# Fitting a helical minibinder to RatA

How can a small protein hold a surface where oily side chains, exposed backbone and positive charges lie side by side? This site on the ribosome association toxin RatA, from a Gammaproteobacteria bacterium, has largely nonpolar loops and strands next to a helix that mixes hydrophobic and basic residues.

The target sequence is: MWLSVRRLIAGLLLMPATSLAGEILASSVEHEGDHYSLSVTALIDAPIEIVYQSITDFDNLAAINPAIEESELRSMPDAETQRVRSVIKVCILVFCKRIEQVQDVTMKAGYVIEAVVLPAHSDFRSGLARWQLTTRGTSTELLFTNTFEPDFWVPPVIGPWLIKRKLISEVAETAMYIEVKVK

The starting binder, 71 residues with three helices, is: DDDDLERAEAASMDAQIEFAASMDDDDDRAAIVDGNEDGSDDSLRKRALFDRVQRTIVVFHRYAQRKAEQQ

Every structure and outcome here is computed, and none comes from measurement. Mutations always belong to the binder, and residues numbered above 71 always belong to the target.

## 1. V33I

What does one extra carbon, from V33I in helix 2, do? It is predicted to strengthen binding greatly. V33 touches only the target's W161, whereas I33 also reaches L162 and R165, probably filling space along the target helix. Binder F19 and A20 now meet W161 and F50 meets L162, although D26 gives up its contact and hydrogen bond with W161. This candidate becomes the current lead.

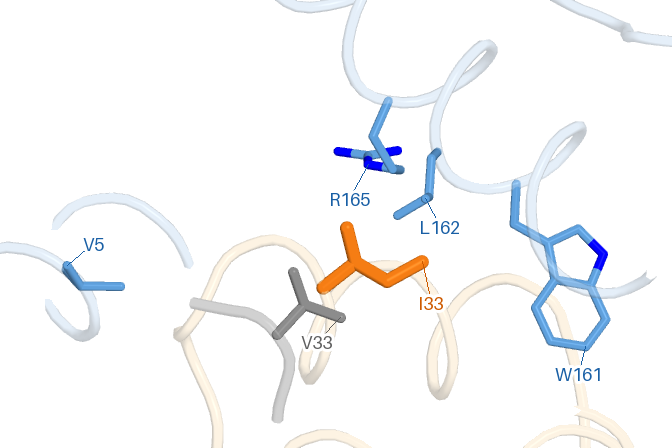
V33I is shown with target V5, W161, L162 and R165, with the old side chain gray, the new one orange and target residues blue. Only one of the repeated predictions is pictured each time, with dashes for its possible hydrogen bonds; the text goes by what most predictions agree on, which may be fewer bonds.

## 2. Q16F and D26N

How does Q16F in helix 1 fare alongside D26N in helix 2? The pair brings a large predicted loss. In the current lead, Q16 hydrogen-bonds to the backbone of V157 and I158, and D26 forms a salt bridge with K164. Phenylalanine cannot make those hydrogen bonds and asparagine lacks the charge. Either could matter, but the candidate cannot be placed reliably on the target.

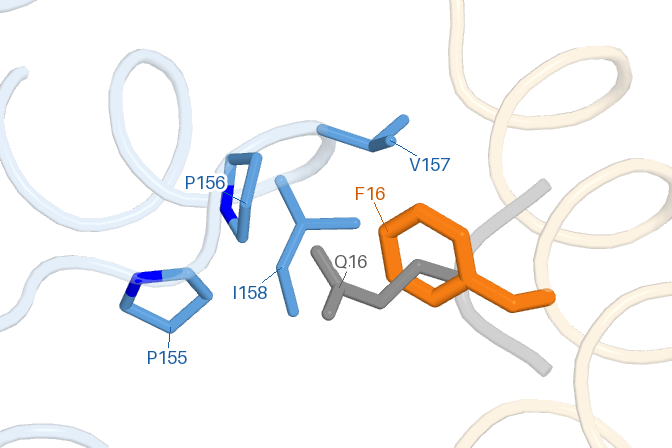
Q16F is overlaid on the earlier design's pose beside target P155, P156, V157 and I158.

## 3. M13F and I57Y

What if M13F and I57Y add rings to helices 1 and 3? Predicted binding weakens sharply. F13 keeps methionine's partners, P156 and V157, while Y57 trades P155 for I92. Binder F19, A20 and F50 each lose a contact with the target helix, suggesting that the added bulk shifts the binder.

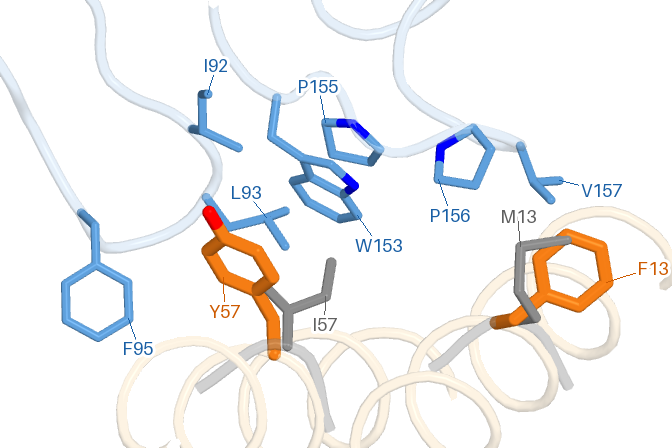
I57Y and M13F appear with target I92, L93, F95, W153, P155, P156 and V157.

## 4. D38E and H61P

What follows from D38E in a loop and H61P in helix 3? The result is a large predicted loss, with no dependable bound arrangement. D38 has no regular partner, but H61 rests against F95 and W153. Proline removes that ring and tends to break helices, making it the likelier cause.

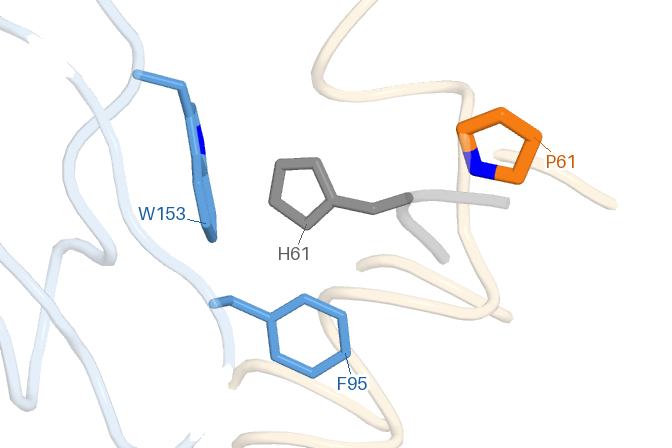
H61P is drawn with target F95 and W153.

## 5. A20R and E37Y

Do A20R in helix 1 and E37Y in a loop help or hinder? They are predicted to weaken binding. R20 lies against V157 instead of alanine's partner W161, and position 37 makes no lasting contact either way. I33 loses L162 and R165, so the long arginine may disturb the fit nearby.

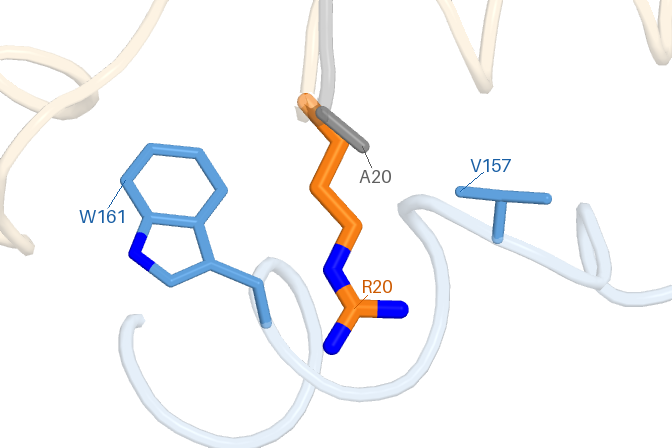
A20R is shown beside target V157 and W161.

## 6. D38V

What happens when D38V alone removes a loop charge? It gives a predicted loss. Neither side chain engages the target steadily, yet M13 loses V157, I33 loses R165 and F50 loses L162. Contacts at position 38 do not explain this.

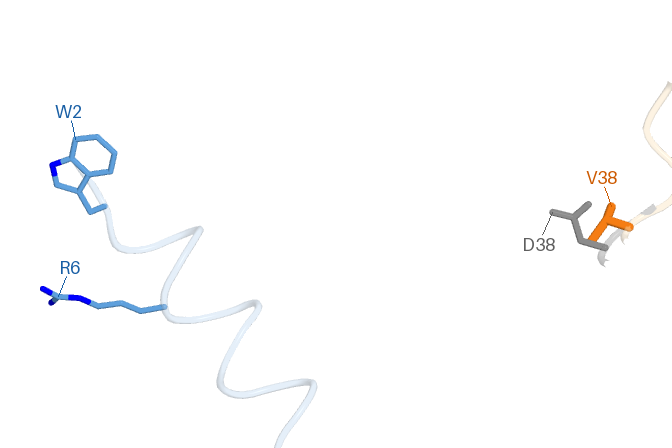
D38V appears with the target's W2 and R6.

## 7. R29A and F50I

How does the binder respond to R29A in helix 2 and F50I in helix 3? Its predicted binding is much weaker. A29 still touches W161, but I50 only grazes L93, where phenylalanine leans on both L93 and L162. Reduced hydrophobic coverage is a plausible cause, though the two mutations cannot be separated.

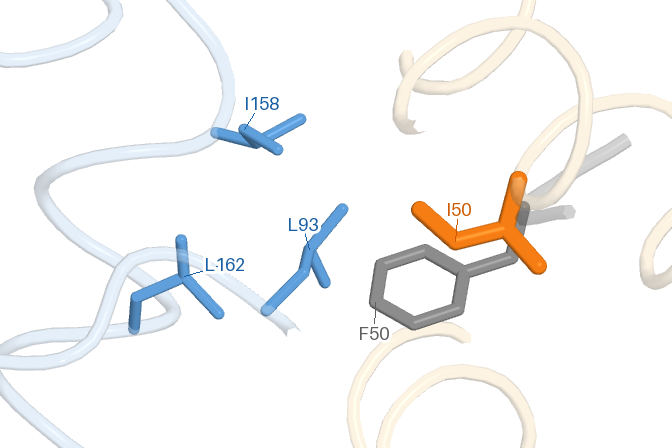
F50I is drawn with target L93, I158 and L162.

## 8. M13Y and F60I

What comes of M13Y in helix 1 with F60I in helix 3? Predicted binding is about unchanged, and the current lead stays. Y13 retains P156 and V157, and I60 retains W153. Both positions seem to tolerate some change of shape, with contacts gained and lost elsewhere perhaps balancing.

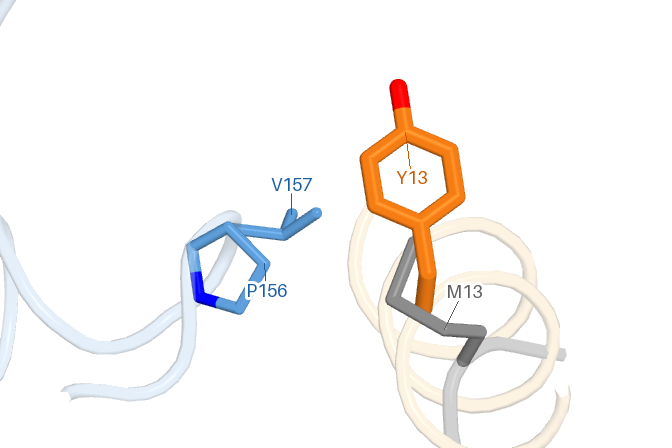
M13Y is shown with target P156 and V157.

## 9. A20L and R29K

Where do A20L in helix 1 and R29K in helix 2 take the design? They produce a large predicted loss. A20 and R29 both touch W161 in the current lead. Leucine may crowd that ring, and lysine lacks arginine's flat end, but the candidate's placement is too uncertain to confirm either idea.

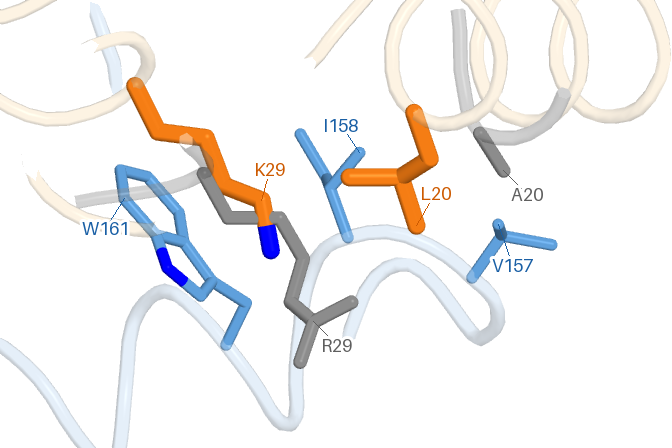
A20L and R29K appear with target V157, I158 and W161.

## 10. I33V and F50W

What if I33V restores valine in helix 2 while F50W enlarges a ring in helix 3? Binding is predicted to weaken. V33 keeps only W161, and W50 leaves L93 and L162 for I158. This agrees with the first candidate's preference for isoleucine, although tryptophan's share is unknown.

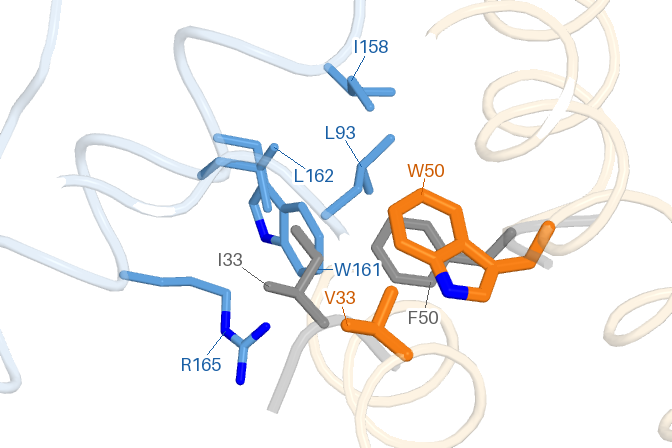
I33V and F50W are drawn with target L93, I158, W161, L162 and R165.

## 11. I57Y

What does I57Y in helix 3 do by itself? It causes a large predicted loss. Isoleucine nestles among L93, F95, W153 and P155. Tyrosine again exchanges P155 for I92, and binder Q54 loses L93. This nonpolar hollow apparently suits a compact branched chain better than a long ring with a polar tip.

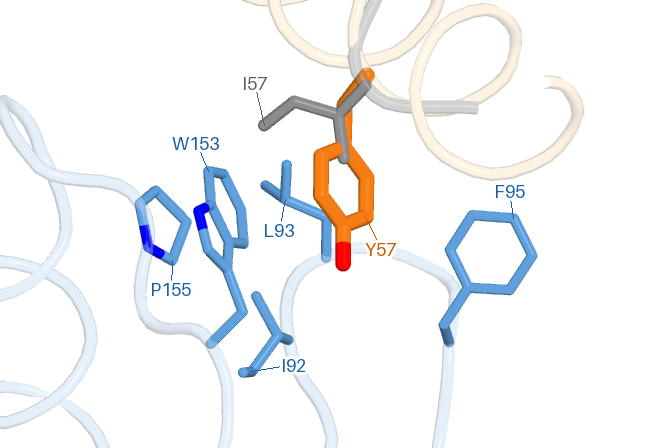
I57Y is shown among target I92, L93, F95, W153 and P155.

## 12. R29M and F60R

What is the effect of R29M in helix 2 together with F60R in helix 3? They give a predicted gain, and both enter the current lead. M29 keeps W161 and R60 keeps W153. Binder E9 picks up W153, A30 meets W161 and D26 recovers its hydrogen bond to W161, while F19 and A20 leave that ring. Flexible methionine and flat, cationic arginine can each suit a tryptophan face, so either may contribute.

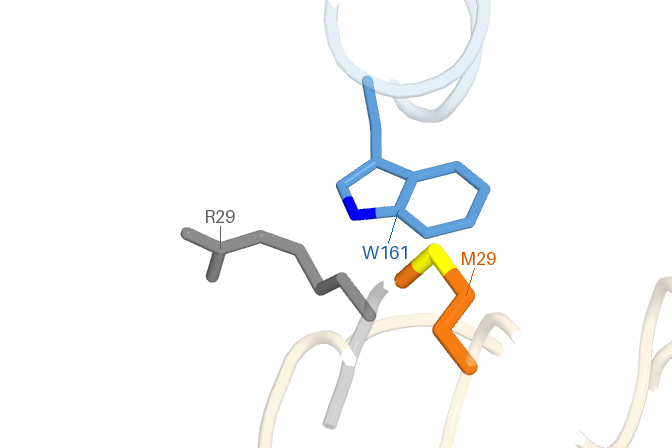
R29M appears beside target W161.

## 13. H61R

How does H61R, an arginine one step further along helix 3, fare? It is predicted to weaken binding greatly. H61 lies against F95 in the current lead, but no trustworthy complex emerges with R61. The contacts therefore cannot say why arginine fares poorly in this particular sequence.

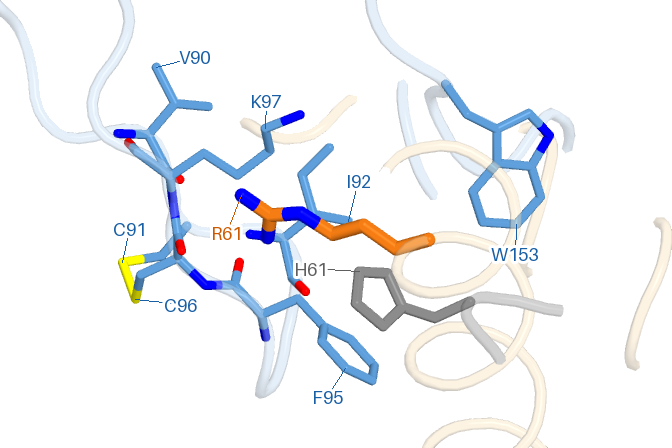
H61R is overlaid on the earlier design's pose with target V90, C91, I92, F95, C96, K97 and W153.

## 14. R60Y

What changes when R60Y puts a ring back in helix 3? There is a predicted loss. Y60 touches W153 as arginine does, but binder E9 no longer reaches it. Arginine's positive charge may help hold that glutamate near the tryptophan.

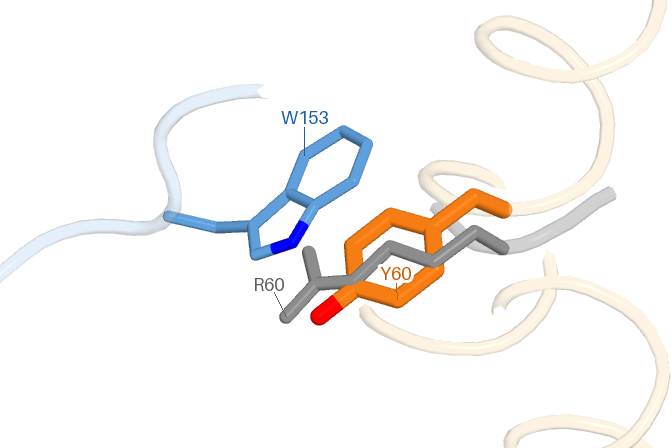
R60Y is drawn with target W153.

## 15. I57Y and R60F

How do I57Y and R60F behave together in helix 3? Predicted binding falls steeply. Y57 adds I92, L93 and P155 to the F95 and W153 that isoleucine touches in the current lead. F60 keeps W153, while E9 again loses it. Touching more residues evidently need not mean fitting better.

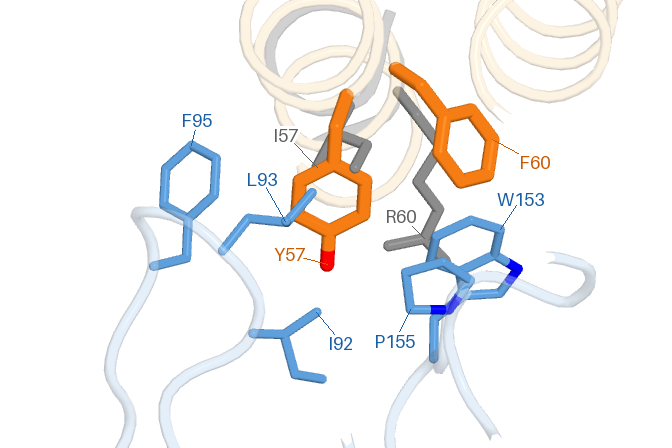
I57Y and R60F are shown with target I92, L93, F95, W153 and P155.

## 16. E9F and Q16M

What if E9F and Q16M make helix 1 more hydrophobic? The predicted loss is large, and the binder finds no convincing position. In the current lead, E9 touches W153 and Q16 bonds to the backbone of V157 and I158. Methionine cannot replace those bonds, which makes the missing amide a suspect, though E9F may contribute.

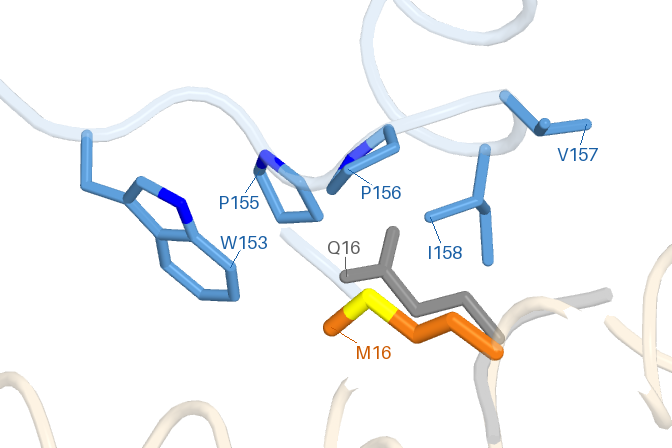
Q16M appears with target W153, P155, P156, V157 and I158.

## 17. M23I and A30F

What results from M23I in a loop and A30F in helix 2? They are predicted to strengthen binding, and both join the current lead. Whereas A30 touches W161, F30 spreads across K164, R165 and I168. I23 merely brushes W161, where M23 has no regular partner, and D26 regains its salt bridge with K164. The ring seems the likelier contributor, since the carbon stems of lysine and arginine offer nonpolar surface, but it is not tested alone.

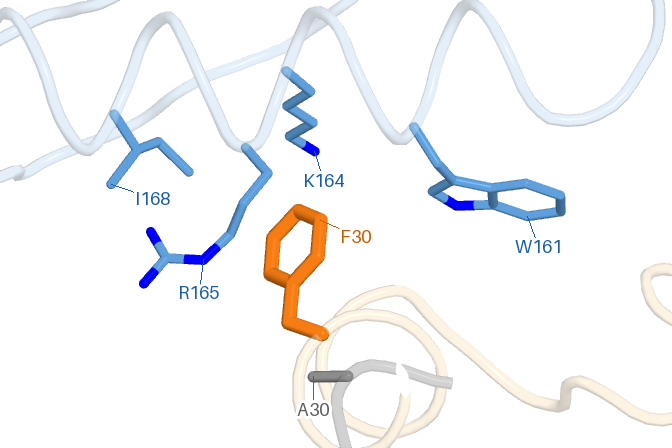
A30F is drawn with target W161, K164, R165 and I168.

## 18. Q54E and H61R

What happens when Q54E accompanies H61R in helix 3? Predicted binding stays roughly level, and neither mutation is kept. E54 holds glutamine's contact with L93, R61 keeps F95 but not W153, and I23 settles against W161. The earlier cost of H61R thus seems to depend on context, with Q54E, the newer lead or both possibly offsetting it.

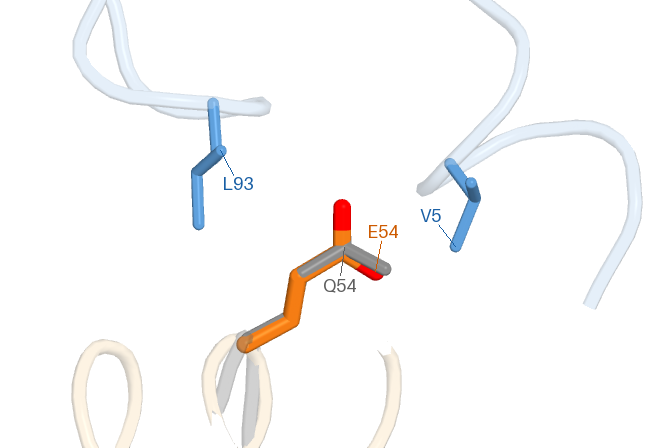
Q54E is shown with the target's V5 and L93, with the old binder overlaid on the new pose.

## What RatA asks of a binder

The best design is candidate 17, which carries M23I, R29M, A30F, V33I and F60R. It shows a large predicted gain over the start and has a confidently modelled interface.

Its sequence is: DDDDLERAEAASMDAQIEFAASIDDDDDMFAIIDGNEDGSDDSLRKRALFDRVQRTIVVRHRYAQRKAEQQ

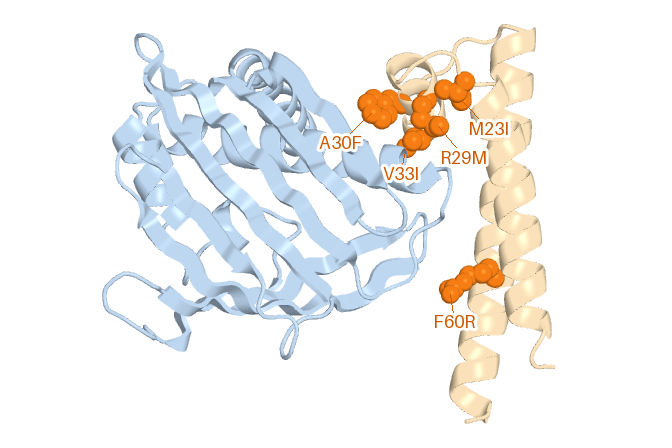
The whole final complex shows the target in pale blue and the binder in pale orange, with side chains that differ from the start as orange spheres.

Along the target helix, the predictions favor hydrophobic side chains bordered by acids. M29 covers W161, F30 spans K164, R165 and I168, and I33 meets L162, while D26 and D34 form salt bridges with K164 and R165. Isoleucine at 33 has the clearest support, since its large predicted gain comes from a single mutation.

Along the target's loops and strands, they favor an amide at 16 for the backbone of V157 and I158, although Q16 is only ever replaced alongside another mutation. They also favor phenylalanine at 50 against L93, compact isoleucine at 57, and arginine over tyrosine at 60, beside E9 and W153. Histidine is the safer choice at 61, against F95.

The predictions argue most directly against tyrosine at 57, and also against valine at loop position 38, despite its lack of steady contacts. Paired mutations further suggest avoiding bulk at 20, nonpolar residues at 16 and proline within helix 3.